Interviewer: The target is a putative pre-16S rRNA nuclease from Actinomycetota: MRSLGIDLGSKRVGVAMSDSSGTIASPLTVIVRGPNRAQDHKKIQQLIDEYEVDCVVVGMPISMSGKLGTAANSAQDEISEMRNTLTVPIYSYDERLTSKTANDSMIMANMKAQARRRIVDKIAAAVMLQGWLDHADRKKS

The starting design is a 64-residue minibinder: SSPLERFDKLIEEERNRRFERIEREDYEEVKEEIKYASEEDREFLLKALKFLERNMERFKRLNQ

The predicted pose of the binder on its target:
């Protein structure tokens, strides 16, 4: 089962890809945001078609503060749009949920503060996707 | 095996070569970024580098 990991940033979308066995998450590319979300989602669909992706995993920014409502609402709206346009199931993943990625989740939070480096965006997507692949709740077996 | 099965295997092998190439390029890019990074950035980039190294090693075992 091949999965595509998505890190929704304001200026860039980080993209990661699993191997065909769903074991290893690798950074793939960065999509620079276009004039609208529909164009960004077309680029995601092109990757789905090219690599024969079976599902998409979107990292969810979740915090304990009231800012969660604004950021979470924006991410949920975009996920809903993607569900209407992408041809595969979409899962959302709370990056805080795995012991293997607890330290890696702190790394991603700090790397997003460095928003100038495109390499950081796609590595963050890969770390998120790797957490999802390793997490028991996704019922991979 | 059927021609379609052989074609599918060739496509997957090319995808794996592409992923390995991308990871190697990312690894070198992160190494270069570390040279000029602040102390805070360097710590995070070193962890990213370890993630990429682990991935490249895991791909070798997976392809065995």
């Amino acid at each position: 089962m091949r999965s595509l990991g998505i890190d929704l940033g304001s200026k860039r979308v980080g993209v990661a890809m699993s191997d065909s066995s769903g074991t290893i998450a690798s950074p793939l590319t960065v999509i620079v945001r276009g004039p609208n979300r529909a164009q960004d989602h077309k680029k995601i669909q092109q990757l789905i078609d090219e690599y024969e992706v079976d599902c998409v995993v979107v990292g969810m920014p979740i915090s304990m503060s009231g800012k969660l409502g604004t950021a979470a609402n924006s991410a949920q709206d975009e996920i809903s749009e993607m569900r209407n346009t992408l041809t595969v199931p979409i899962y959302s993943y709370d990056e805080r949920l795995t012991s293997k990625t607890a330290n890696d989740s702190m790394i991603m939070a700090n790397m997003k503060a460095q928003a100038r480096r495109r390499i950081v965006d796609k590595i963050a997507a890969a770390v998120m996707l790797q957490g999802w692949l390793d997490h028991a709740d996704r019922k991979k077996s | 095996s059927s021609p379609l099965e052989r074609f599918d295997k060739l496509i997957e092998e090319e995808r794996n070569r592409r992923f390995e190439r991308i990871e190697r390029e990312d690894y070198e890019e992160v190494k270069e970024e570390i040279k000029y990074a602040s102390e805070e950035d360097r710590e995070f980039l070193l962890k990213a580098l370890k993630f990429l190294e682990r991935n490249m090693e895991r791909f070798k075992r997976l392809n065995q």

How does it sit?

Designer: Two helices meet the target. The first lays Phe19 against the target's Met17, Leu28 and Tyr51, with salt bridges on either side. The second sets Ala48, Phe51 and Leu52 on a largely nonpolar surface that includes the target's Pro27, Ile123 and Val127. All structures and outcomes here are computed predictions, and none is measured.

Interviewer: Call the best design so far the incumbent. The binder's Glu12 pairs with target Arg2, and both touches and hydrogen-bonds to Ser20; binder Arg54 has no steady partner. Do E12D and R54F together weaken or strengthen binding?

Designer: They weaken predicted binding. Asp12 keeps both polar links but stops packing against target Ser20. Its shorter reach may matter, though the two replacements cannot be separated.

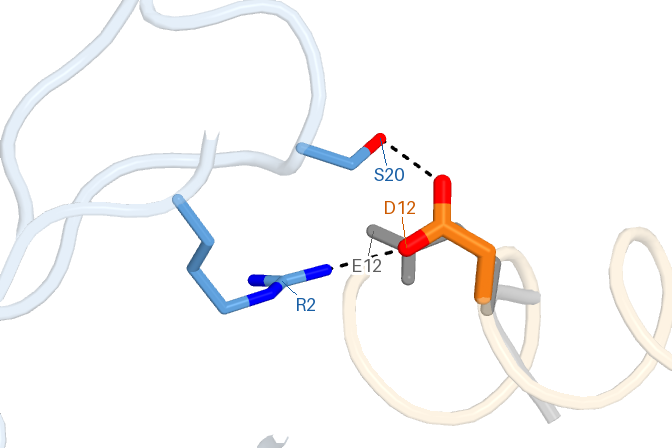
E12D beside target Arg2 and Ser20, with the old side chain gray, the new one orange and target residues blue. In every panel, a dashed line is a polar contact in that particular model; the text follows the consensus of the predictions, so the two can differ.

Interviewer: Binder Phe51 rests on target Ala126, Val127 and Gln130. What would you expect from F51W?

Designer: Expect roughly unchanged binding, so the incumbent stays. The larger ring reaches target Pro27 and Ile107 and hydrogen-bonds to Asp104, but leaves Gln130. Binder Lys47 also loses its contacts, so gains and losses may cancel.

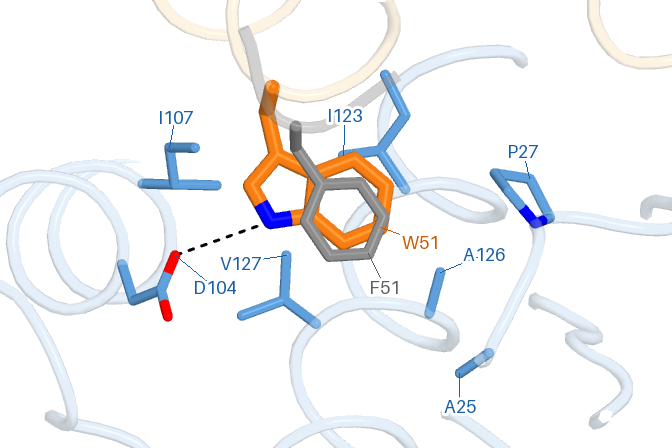
F51W among target Pro27, Asp104, Ile107, Ala126 and Val127.

Interviewer: Binder Arg18 forms a salt bridge with target Glu50, and leans on and hydrogen-bonds to Tyr51. Does R18Q retain, exceed or fall short of the incumbent's binding?

Designer: It retains it in the prediction. Gln18 only grazes target Tyr51, which suggests the salt bridge is dispensable here.

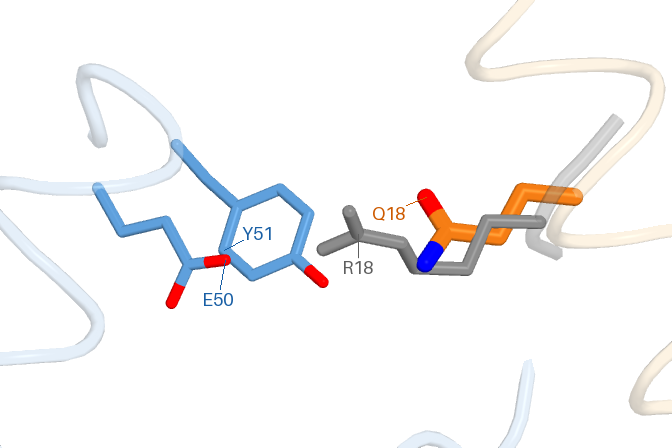
R18Q beside target Glu50 and Tyr51.

Interviewer: Back to binder Phe51, on target Ala126, Val127 and Gln130. What does F51I do to the interaction?

Designer: It loosens the modelled interaction. Ile51 touches target Asp104 and Val127 but loses Ala126 and Gln130. A short, branched side chain probably covers this surface less well than a broad ring.

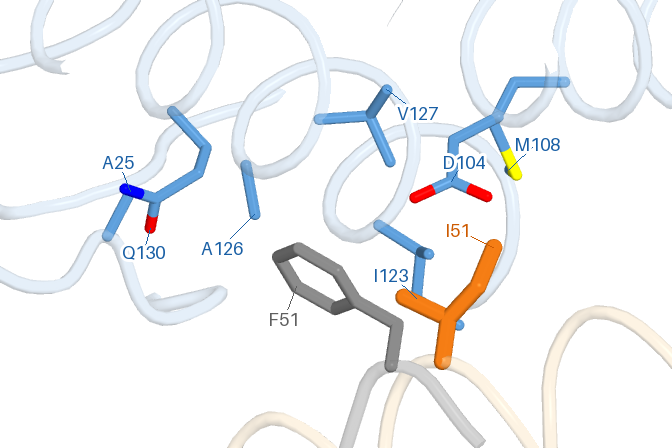
F51I among target Asp104, Ala126, Val127 and Gln130.

Interviewer: Binder Phe44 lies against target Asn110. If F44Y were built, would it beat the incumbent?

Designer: Probably not; they are predicted to be even. Tyr44 keeps that contact, and its added hydroxyl finds no hydrogen bond on the target.

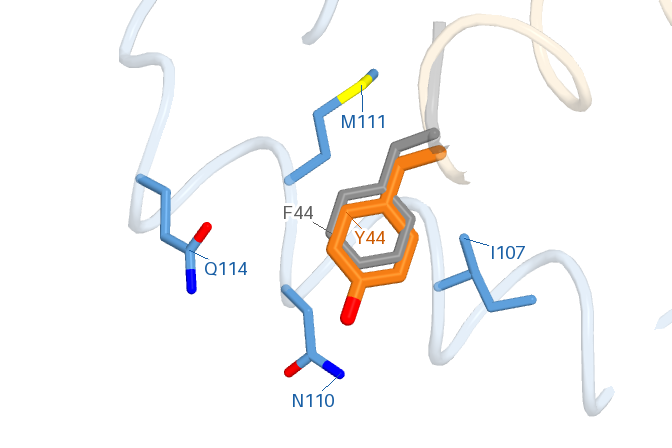
F44Y near target Ile107, Asn110, Met111 and Gln114.

Interviewer: Binder Phe59 covers target Ile24 and Ser26. Does F59S weaken or strengthen binding?

Designer: Neither; predicted binding is steady. Ser59 merely brushes target Ile24, so the ring apparently contributes little.

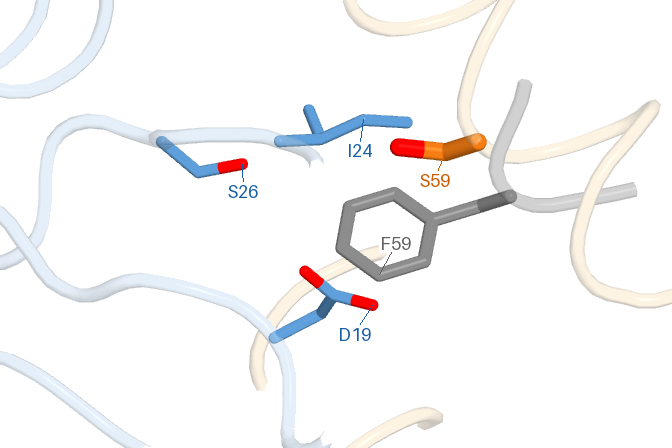
F59S near target Asp19, Ile24 and Ser26.

Interviewer: What would you expect from E12Y, replacing the glutamate that holds target Arg2 and Ser20?

Designer: Expect much weaker binding. The design cannot be placed on the target with confidence, so there are no new contacts to read. Losing the charge or crowding the site with a ring are possible causes.

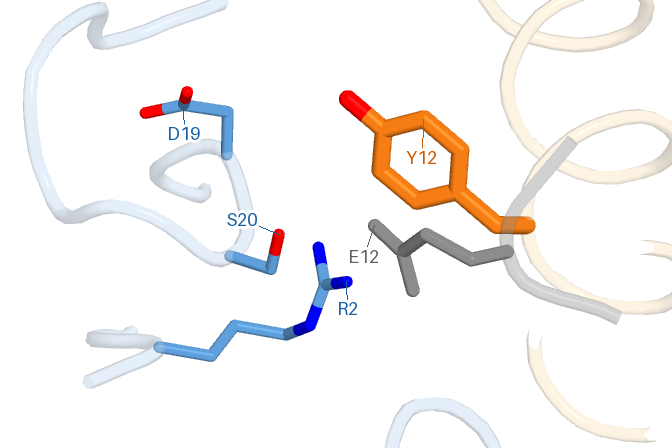
E12Y with target Arg2, Asp19 and Ser20.

Interviewer: Binder Asn55 touches target Ile24 and hydrogen-bonds to the backbone of Ala25. Does N55Q match, exceed or fall short of the incumbent?

Designer: It exceeds it in predicted binding and becomes the incumbent. Gln55 keeps both contacts and adds a hydrogen bond to target Gln130. Its amide now links a target strand and helix, which probably explains the gain.

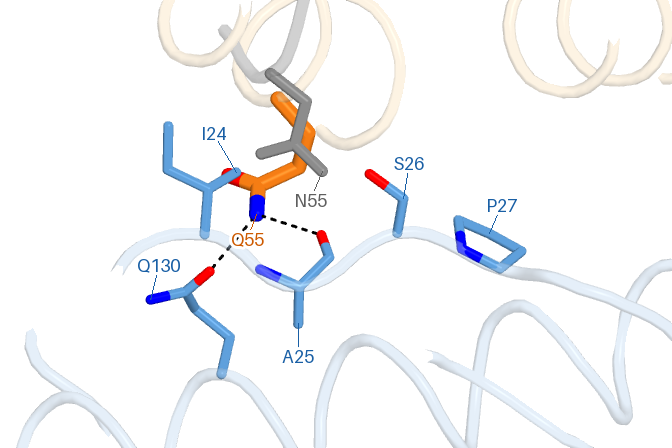
N55Q among target Ile24, Ala25 and Gln130.

Interviewer: Binder Ala48 sits against target Ile123. What does adding A48I do?

Designer: It tightens the modelled interaction and is carried forward with N55Q. Ile48 reaches target Ile107 as well as Ile123, probably filling nonpolar space that alanine leaves open.

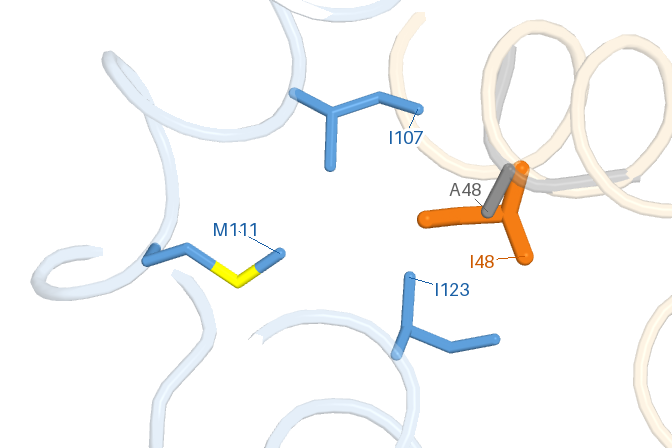
A48I among target Ile107, Met111 and Ile123.

Interviewer: Binder Asp26 touches target Ile119 and pairs with Lys122, while binder Phe51 now lies on target Ile107, Ala126 and Val127. Would D26Q with F51W beat the incumbent?

Designer: Most likely, yes, by the prediction, and both are kept. Gln26 lies against target Pro27 and Leu28, hydrogen-bonding to the Leu28 backbone and to Lys122. Trp51 keeps the same partners as phenylalanine. The new contacts hint at Gln26, but F51W was neutral only in an earlier background, so the credit belongs to the pair.

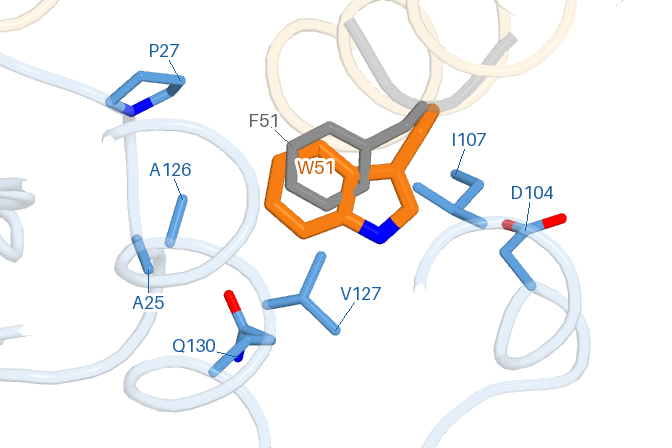
F51W among target Ile107, Ala126 and Val127.

Interviewer: Binder Arg18 engages target Glu50 and Tyr51, and binder Glu33 pairs with target Arg117. Do R18D and E33D weaken or strengthen binding?

Designer: They weaken computed binding. Asp18 has no lasting contact, and Asp33 just skims target Ile119. One puts negative charge near target Glu50 and the other may be too short to reach Arg117; either could be responsible.

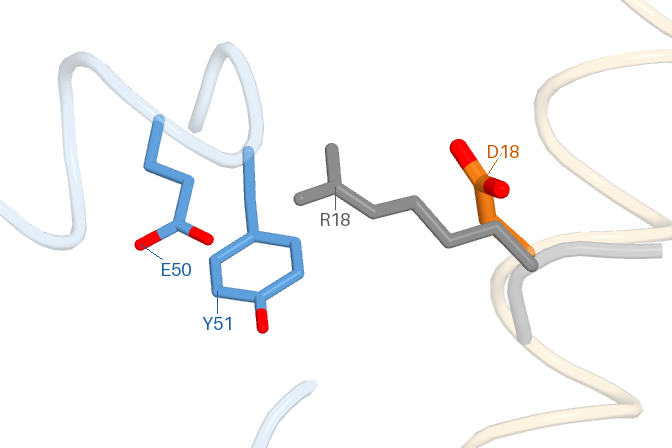
R18D beside target Glu50 and Tyr51.

Interviewer: Binder Glu23 grazes target Ile24 and Ser26, and binder Arg54 has no steady partner. What would you expect from E23Y with R54L?

Designer: Expect weaker binding, likely. Tyr23 settles on both target residues and Leu54 stays free, but binder Gln55 loses its bond to the target's Ala25 backbone. That loss may outweigh the added packing, though this design alone cannot assign it to either replacement.

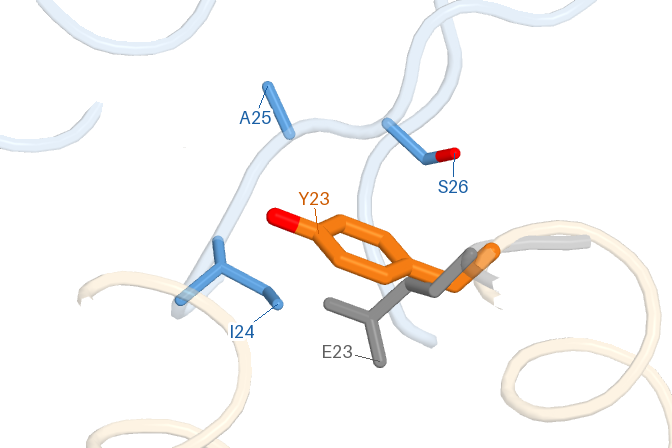
E23Y beside target Ile24, Ala25 and Ser26.

Interviewer: Binder Gln55 links target Ala25 and Gln130, binder Arg58 pairs with target Asp134, and both touch target Ile24. Does Q55N with R58K retain, exceed or fall short of the incumbent's binding?

Designer: It retains it, as modelled, and the incumbent stays. Lys58 keeps target Ile24 but drops the salt bridge. Asn55 makes all of glutamine's contacts here, including target Gln130, so the link seems to matter more than side-chain length.

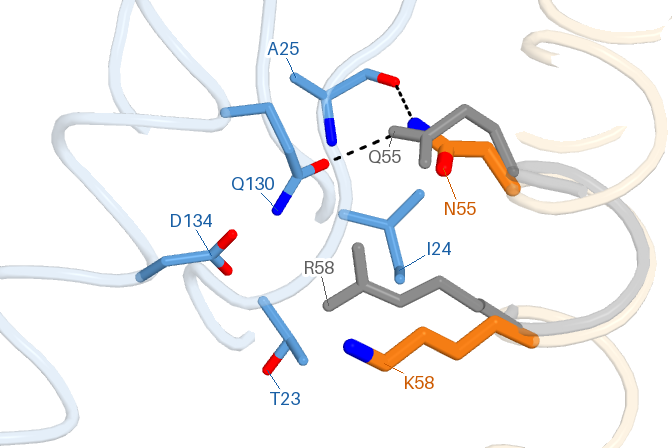
Q55N and R58K near target Ile24, Ala25, Gln130 and Asp134.

Interviewer: Binder Lys47 brushes target Ile107 and Asn110, and binder Trp51 covers target Ile107, Ala126 and Val127. What do K47N and W51P do?

Designer: They greatly loosen the predicted interaction, leaving no reliable bound arrangement. Proline removes the ring and tends to break helices, making it the likelier cause, though it is not isolated.

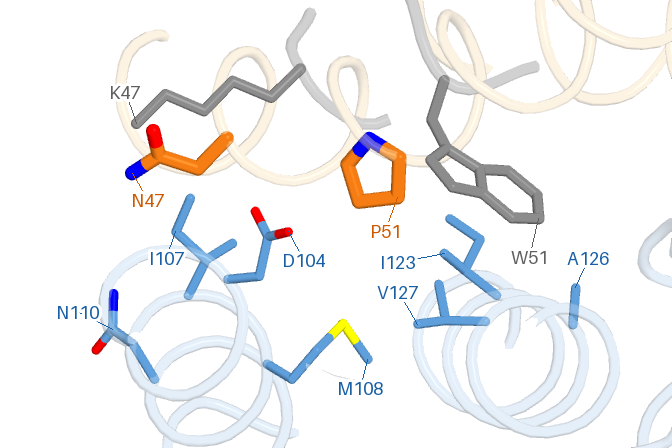
W51P and K47N with target Ile107, Asn110, Ala126 and Val127.

Interviewer: Binder Arg15 forms a salt bridge with target Glu52. Would R15Y beat the incumbent?

Designer: Probably not; they are computed to be even. Tyr15 touches target Arg2, Met17, Asp19, Ser20 and Tyr51 and hydrogen-bonds to the Ser18 backbone. All that may only offset the lost salt bridge, so more contacts need not mean a better design.

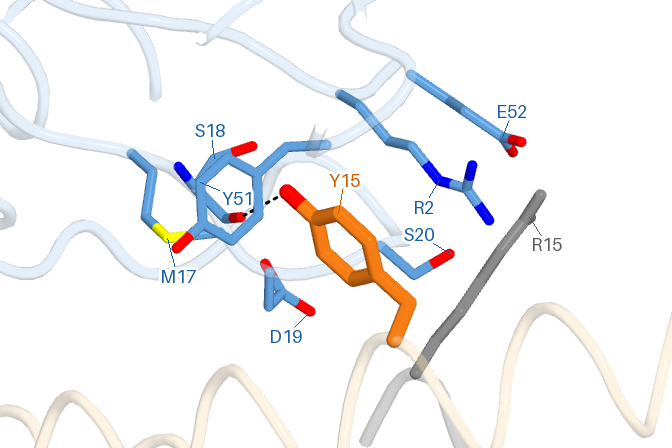
R15Y among target Arg2, Met17, Ser18, Tyr51 and Glu52.

Interviewer: Binder Gln55 still touches target Ile24 and bonds to Ala25 and Gln130. Does Q55E weaken or strengthen binding?

Designer: It weakens predicted binding. Glu55 only rests against target Gln130, with both hydrogen bonds gone. Glutamate has nearly the same shape but cannot donate a hydrogen bond, which this site appears to need.

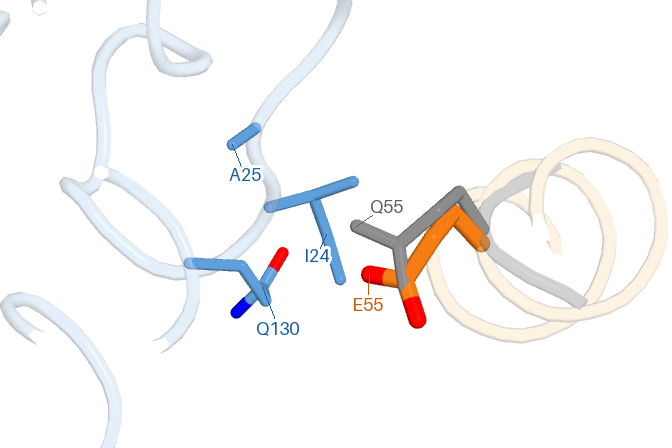
Q55E among target Ile24, Ala25 and Gln130.

Interviewer: Binder Arg54 has no lasting target contact. What would you expect from R54E?

Designer: Expect roughly unchanged binding. Glu54 hardly reaches target Asn103, so the position is probably too peripheral for its charge to matter.

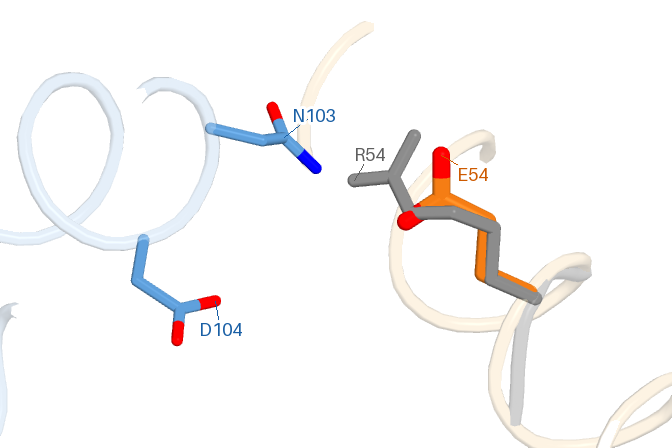
R54E near target Asn103 and Asp104.

Interviewer: Binder Glu23 skims target Ile24 and Ser26. Does E23Y alone match, exceed or fall short of the incumbent?

Designer: It falls short in the prediction, so this replacement is harmful even without R54L. Tyr23 again lies on both residues, while binder Gln55 loses target Ile24 and its bond to Ala25. The ring may disturb a more valuable contact than it supplies.

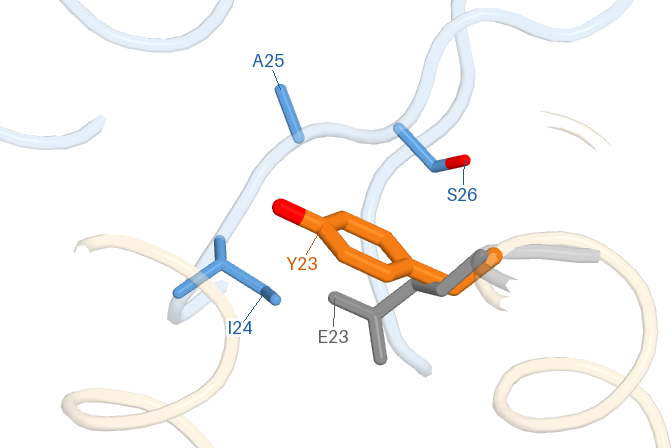
E23Y with target Ile24, Ala25 and Ser26.

Interviewer: Binder Phe19 now spreads over target Met17, Ser18, Asp19, Ile24 and Ser26, and binder Ile48 touches target Ile123. What do F19K and I48L do?

Designer: They sharply loosen the modelled interaction. Lys19 keeps only target Met17, whereas Leu48 touches Ile107 and Ile123 on the target. Trading a well-packed ring for a charge is the likelier cause, but the pair is judged together.

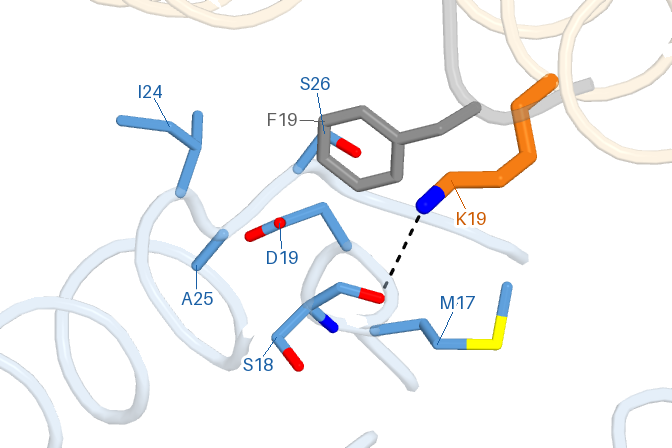
F19K among target Met17, Ser18, Asp19, Ile24 and Ser26.

Interviewer: Which design is best overall?

Designer: The one carrying D26Q, A48I, F51W and N55Q, which has a confidently modelled interface and is predicted to bind far better than the start: SSPLERFDKLIEEERNRRFERIEREQYEEVKEEIKYASEEDREFLLKILKWLERQMERFKRLNQ

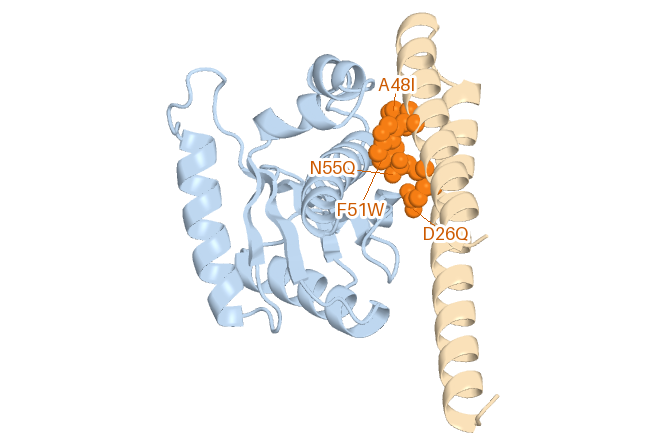
The final complex, with the target pale blue, the binder pale orange and side chains that differ from the start as orange spheres.

Interviewer: What does this target want from a binder?

Designer: The predictions favor a nonpolar core with well-placed amides around it. That means isoleucine over alanine at binder position 48, against target Ile123, and an aromatic ring at 51, over target Ile107, Ala126 and Val127. A ring at binder position 19 probably matters too.

At binder position 55 they favor an amide linking the target's Ala25 backbone to Gln130. Glutamine at 26, bonded to the target's Leu28 backbone and Lys122, is favored in company with binder Trp51.

They disfavor tyrosine at binder positions 12 and 23, isoleucine at 51 and glutamate at 55. Paired replacements also cast doubt on proline at 51, lysine at 19 and aspartate at 12, 18 or 33. Positions 15, 44, 54 and 59 each tolerate a replacement, so they look like the freer places to vary.